The target is an RNA polymerase sigma factor from Bacillota, or possibly one domain of it.

Target sequence: MLLKPQTPEMLLEEKQFQEQVYAVVMKLPEKQAKRIYARYYLGMTVNEIAEVEGVDPSRVRDSIRRGLKQLVKYF

Starting nanobody, numbered sequentially along the chain: QVQLVESGGGLVQAGGSLRLSCAASGIDFSGNIVAWYRQDPGKQRALVARILPSGSTAYDDSVKGRFTISRDNAKNTVHLQMNSLKPEDTAVYYCNAFDYSGMIHYWGQGTQVTVSS

All structures and binding effects described here, however plausible, are predictions rather than measurements.

## Design 1: L52P

L to P at position 52: predicted binding deteriorates sharply versus the incumbent, the best design so far, which is initially the starting nanobody. In the binder's CDR2, L52 rests against target M44 and E48. With proline, no reliable binding pose emerges. Proline has less reach and restricts the backbone, and either could unsettle the loop. The replacement is dropped.

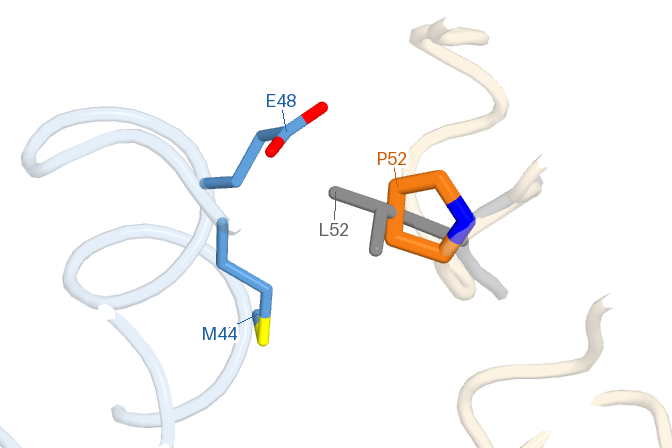
L to P at position 52, with the old side chain in gray, the new one in orange, and target M44 and E48 in blue. Each close-up shows one of several predicted models, with close polar atoms joined by dashes; a bond that most other predictions lack is treated as absent in the text.

## Design 2: L52H

What L to H at position 52 produces is weaker predicted binding. Histidine still touches target E48 but loses M44. The pose shifts, bringing binder S54 against target E51 and breaking the hydrogen bond from binder S56 to target E48. A polar ring probably suits the greasy methionine less well than leucine does, and the incumbent stays.

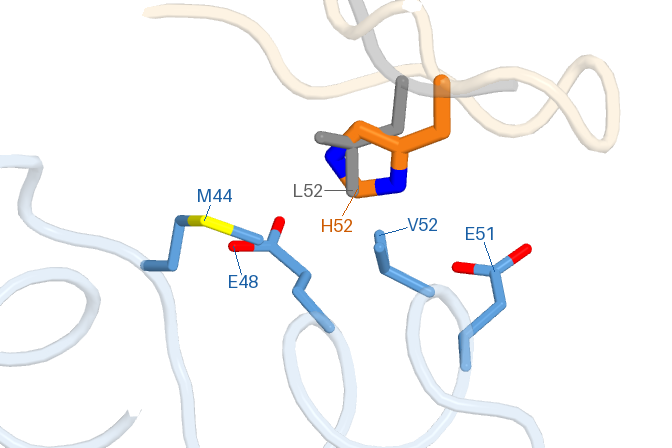
L to H at position 52, with target M44, E48, E51 and V52.

## Design 3: Y100R

With Y to R at position 100, the binder is predicted to rank far below the incumbent. Y100, in CDR3, lies against target V52 and E53 and hydrogen-bonds to the latter. Arginine might seem a natural partner for that glutamate, yet the variant has no dependable pose. Losing the ring may be the cause, or placing a positive charge near target K34 and R35.

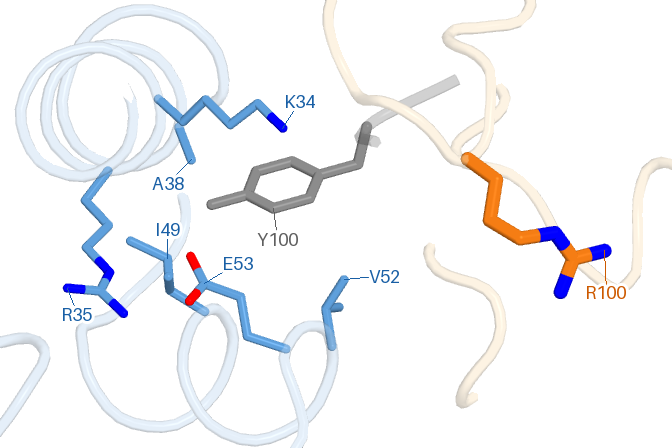
Y to R at position 100, overlaid on the earlier pose, with target K34, R35, V52 and E53.

## Design 4: I33G

Carrying I to G at position 33, the binder is severely impaired in modelled binding relative to the incumbent. I33 gives CDR1 a hydrophobic contact with target M44, and without its side chain the binder cannot be placed with confidence. Glycine probably leaves a gap beside the methionine and may also loosen the backbone.

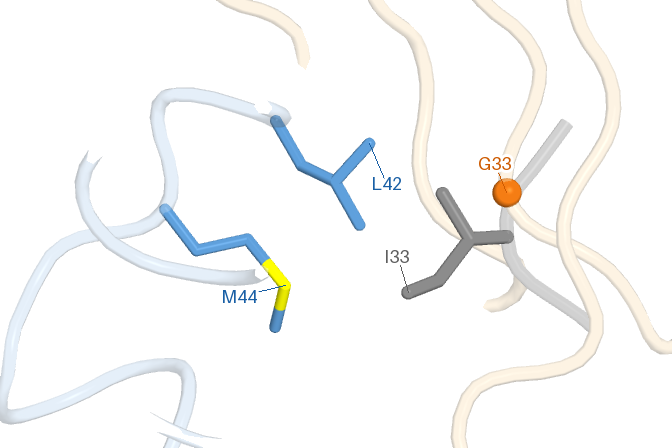
I to G at position 33, with target L42 and M44.

## Design 5: Y100W

The binder with Y to W at position 100 is a weaker predicted hit than the incumbent. Tryptophan keeps contact with target V52 and E53 and spreads onto K34, A38, M44 and I49, but the hydrogen bond to E53 disappears. The wider contact apparently cannot make up for tyrosine's hydroxyl or its fit. The penalty is milder than with arginine, which suggests that an aromatic ring matters here.

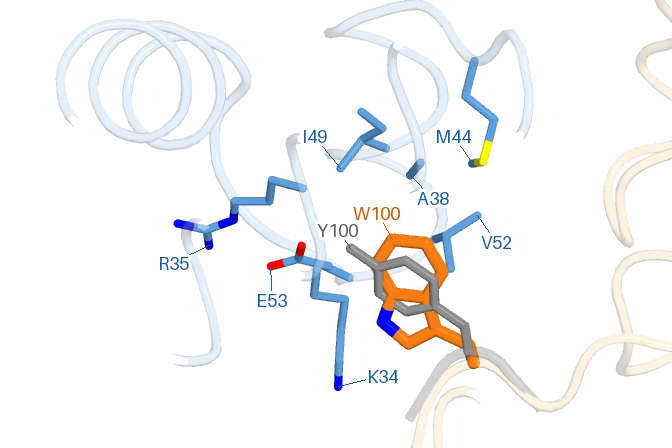
Y to W at position 100, with target K34, A38, M44, I49, V52 and E53.

## Design 6: S101V

S to V at position 101: computed binding deteriorates versus the incumbent. This CDR3 residue hydrogen-bonds to target K34 through its own backbone, and valine preserves that bond, so the contacts do not explain the decline. A branched, nonpolar side chain may suit the loop's shape or exposure less well. Serine stays.

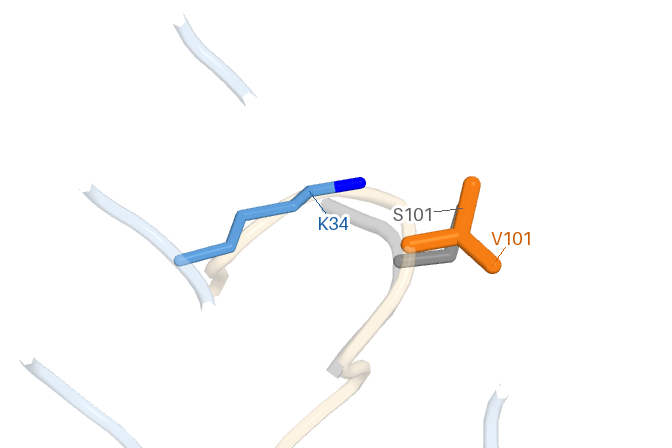
S to V at position 101, with target K34.

## Design 7: L52W

L to W at position 52 produces much weaker predicted binding than the incumbent's. Where leucine fits against target M44 and E48, tryptophan yields no trustworthy pose. Hydrophobic character alone seems insufficient. Together with proline and histidine, this points to a site that prefers a moderately sized, flexible aliphatic side chain.

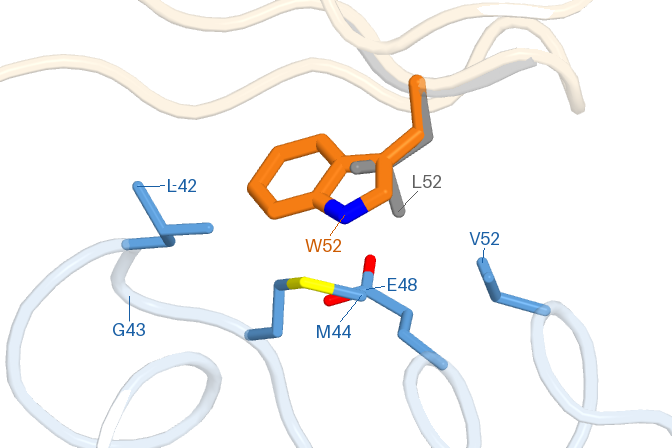
L to W at position 52, overlaid on the earlier pose, with target L42, G43, M44, E48 and V52.

## Design 8: Y100L

With Y to L at position 100, the binder is expected to fall far below the incumbent. Leucine has neither the ring that covers target V52 and E53 nor a hydroxyl to offer E53, and no convincing complex forms. Since tryptophan costs less than leucine or arginine, the position appears to need an aromatic surface first, with tyrosine's hydrogen bond a likely further benefit.

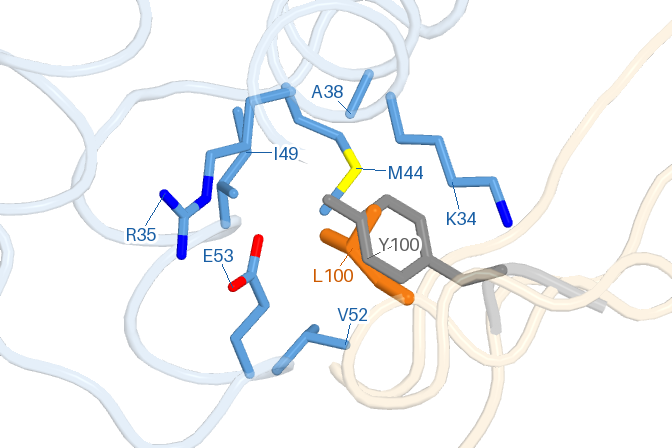
Y to L at position 100, with target K34, A38, I49, V52 and E53.

## Design 9: H105W

Carrying H to W at position 105, the binder is greatly impaired in predicted binding. In the incumbent's CDR3, H105 hydrogen-bonds to target Y37, whereas the variant's pose is too uncertain to interpret. Tryptophan can donate a hydrogen bond, but it is bulkier and lacks histidine's accepting nitrogen, so it may be unable to reproduce that pairing.

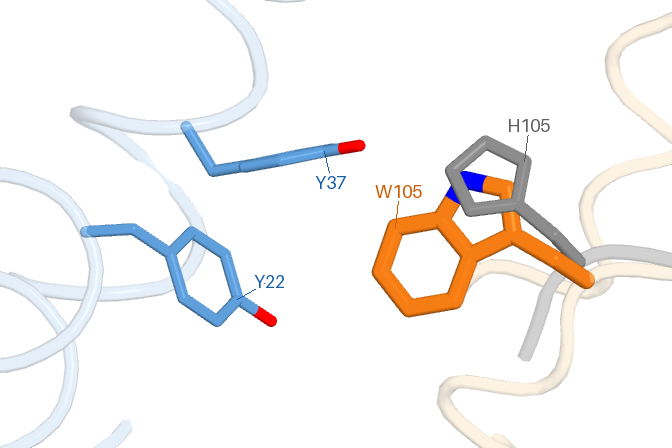
H to W at position 105, overlaid on the earlier pose, with target Y22 and Y37.

## Design 10: M103I

The binder with M to I at position 103 is a far weaker computed hit than the incumbent. Methionine stretches from CDR3 across target M26, K34 and Y37, while isoleucine reaches only E30 and K34.

Neighbouring contacts change too. Binder S101 loses its backbone bond to target K34, and binder H105 now leans on target Y37 without a hydrogen bond. Binder I33 gains contact with target L42, and the binder's own Y37 hydrogen-bonds to target Y37, but these gains do not compensate. Methionine's long, unbranched chain probably helps seat the whole loop.

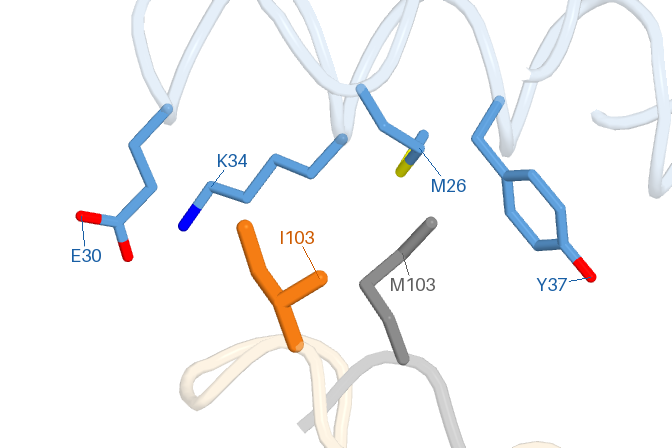
M to I at position 103, with target M26, E30, K34 and Y37.

## Design 11: S101Y

S to Y at position 101: modelled binding declines versus the incumbent. The backbone bond to target K34 survives, and tyrosine adds a hydrogen bond to the backbone of target V52. The contacts therefore leave the loss unexplained, although accommodating a large ring may cost more than the new bond returns. The starting nanobody remains the incumbent.

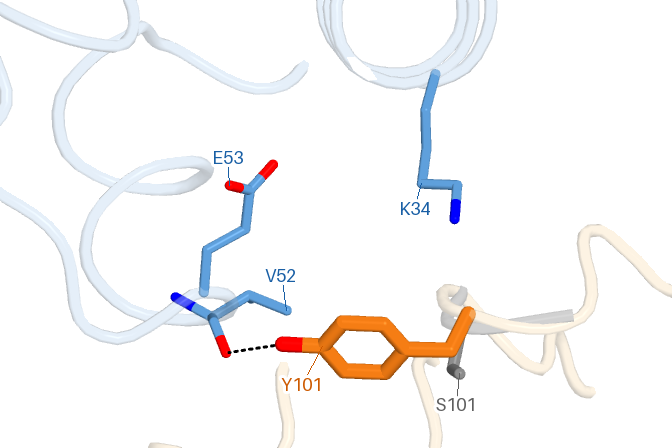
S to Y at position 101, with target K34, V52 and E53.

## Design 12: F98Y

What F to Y at position 98 produces is tighter predicted binding. Both rings sit in CDR3 against target Y37 and L42, and no new hydrogen bond appears, so the contacts offer no clear reason for the gain. The hydroxyl may suit a partly exposed spot while the ring preserves the packing. This design becomes the incumbent, and Y98 is carried forward.

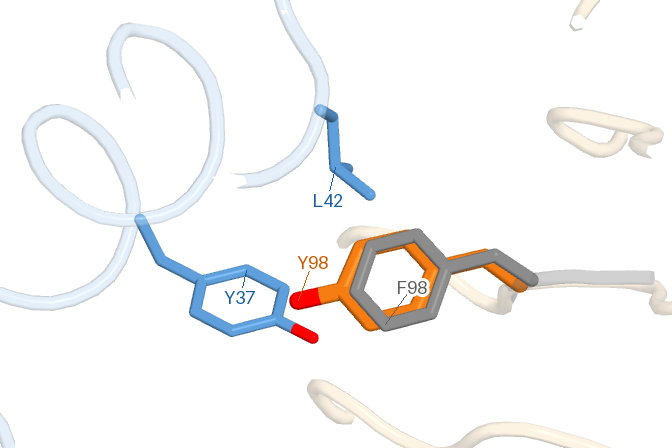
F to Y at position 98, with target Y37 and L42.

## Design 13: H105L

With H to L at position 105, the binder is predicted to rank far below the new incumbent. Leucine's side chain cannot make histidine's hydrogen bond to target Y37, and no reliable pose is found. Tryptophan fares similarly, so the position probably needs both compact size and a well-placed polar atom.

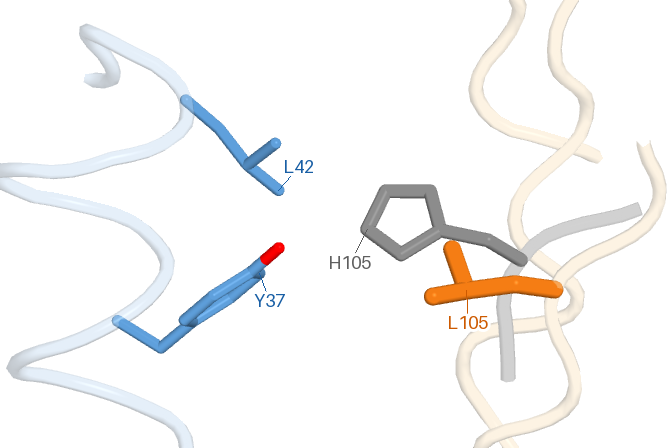
H to L at position 105, overlaid on the earlier pose, with target Y37 and L42.

## Design 14: S101D

Carrying S to D at position 101, the binder is essentially unchanged in predicted binding. Aspartate keeps the backbone bond to target K34 but forms no salt bridge with it. Set beside valine and tyrosine, this suggests that small polar side chains suit the position. The incumbent keeps its serine.

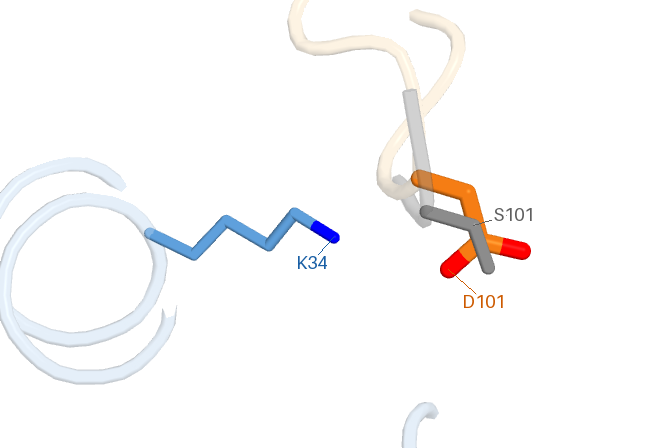
S to D at position 101, with target K34.

## Design 15: S54A

The binder with S to A at position 54 is predicted to be a hit comparable to the incumbent. Serine, in CDR2, only grazes target E51, whereas alanine settles against it. Meanwhile binder R50 loses its hydrogen bond to the backbone of target L42. The gain and loss may offset each other, and the replacement is not kept.

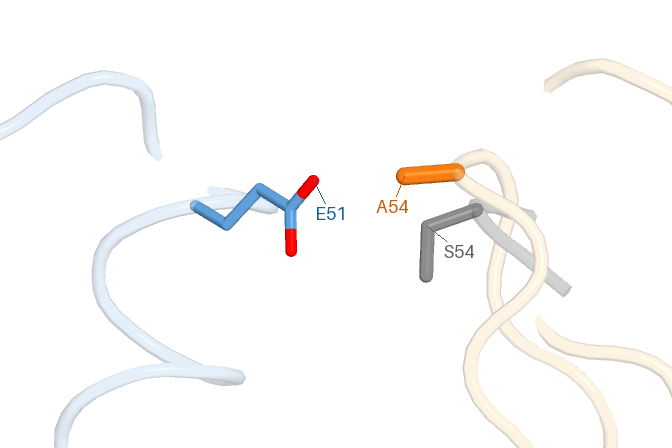
S to A at position 54, with target E51.

## Design 16: A58S

A to S at position 58: computed binding improves over the incumbent. This CDR2 position has little direct contact, with alanine brushing target G43 and serine brushing target E48.

The larger changes lie nearby. Binder I33 and L52 both gain contact with target V52, and binder R50 moves against target M44 as L52 leaves it. R50 also gives up its salt bridge to target E48 and its hydrogen bond to the backbone of target G43. Serine may act indirectly, favoring an arrangement whose packing outweighs those polar losses. This design becomes the incumbent, carrying S58 and Y98.

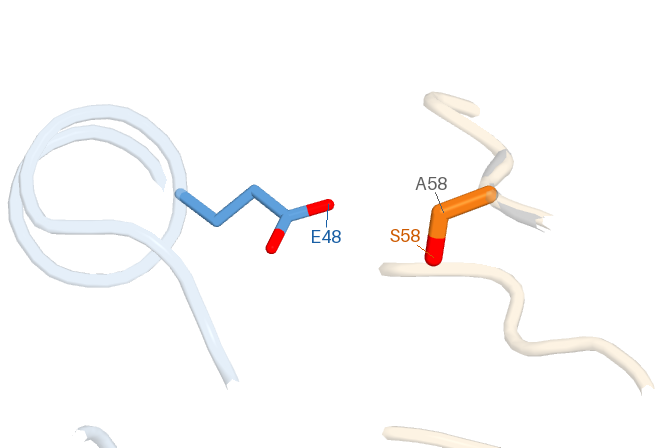
A to S at position 58, with the old binder overlaid on the new pose beside target E48.

## Design 17: F29L

F to L at position 29 leaves predicted binding about the same as the incumbent's. Neither side chain makes a persistent contact with the target, which is consistent with this CDR1 position contributing little directly. The incumbent retains F29.

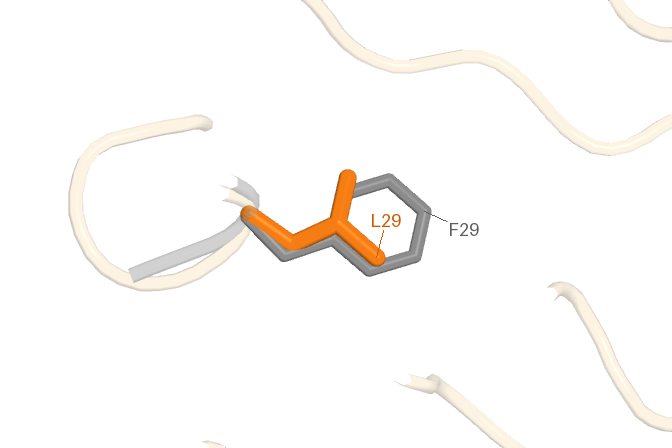
F to L at position 29, with no target residue close enough to be drawn.

## Design 18: L52H with S58 and Y98

With L to H at position 52, now alongside S58 and Y98, the binder is expected to rank far below the incumbent. Here leucine touches target E48 and V52. Histidine instead lies against target G43, M44 and E48, and hydrogen-bonds to E48 and the backbone of L42. Binder S54 switches its hydrogen bond from target E51 to E48, and binder Y100 gains contact with target A38.

However, binder positions 33 and 52 both lose target V52, and binder R50 loses target M44. These are the contacts that arrived with S58, so undoing them plausibly costs more than the added hydrogen bonds provide. Leucine stays.

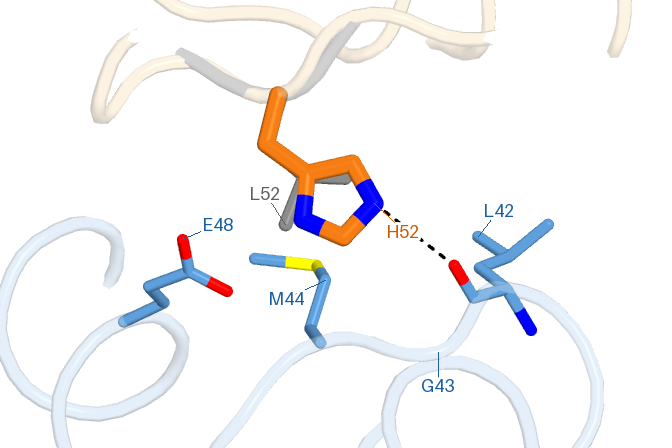
L to H at position 52, with the old binder overlaid on the new pose beside target L42, G43, M44 and E48.

## The resulting binder and what the target favors

The best design overall is design 16, which combines A to S at position 58 with F to Y at position 98. It is predicted to bind far better than the starting nanobody, with a confidently modelled interface.

Final sequence: QVQLVESGGGLVQAGGSLRLSCAASGIDFSGNIVAWYRQDPGKQRALVARILPSGSTSYDDSVKGRFTISRDNAKNTVHLQMNSLKPEDTAVYYCNAYDYSGMIHYWGQGTQVTVSS

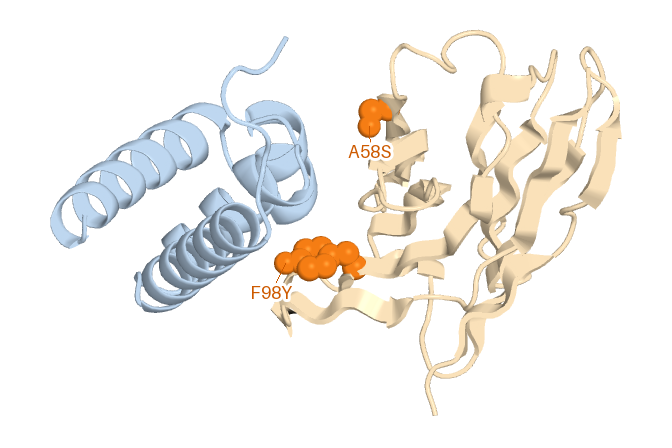
The whole final complex, with the target in pale blue, the binder in pale orange, and the replaced side chains S58 and Y98 as orange spheres.

The predictions favor a CDR3 that combines close packing with specific hydrogen bonds. Tyrosine suits binder position 98, against target Y37 and L42, and position 100, where it covers target K34, V52 and E53 and bonds to E53. Position 103 favors a long, flexible methionine across target M26, K34 and Y37, and position 105 a histidine bonded to target Y37. Position 101 holds target K34 through the binder's backbone and does best with a small polar side chain.

In CDR1 and CDR2, the predictions favor aliphatic side chains at binder I33 and L52, which together cover target M44, E48 and V52. Around them, binder R50 engages target L42 and M44, binder S54 and S56 hydrogen-bond to target E51, and serine at position 58 seems to help indirectly. Alanine at binder position 54 and leucine at 29 are tolerated where tried.

The predictions argue against removing the side chain at binder position 33, putting proline or an aromatic ring at 52, losing the ring at 100, using a bulky or nonpolar residue at 101, branching the side chain at 103, or exchanging histidine for a hydrophobic residue at 105. Extra contacts alone do not ensure better predicted binding to this target, especially when they displace packing that already fits.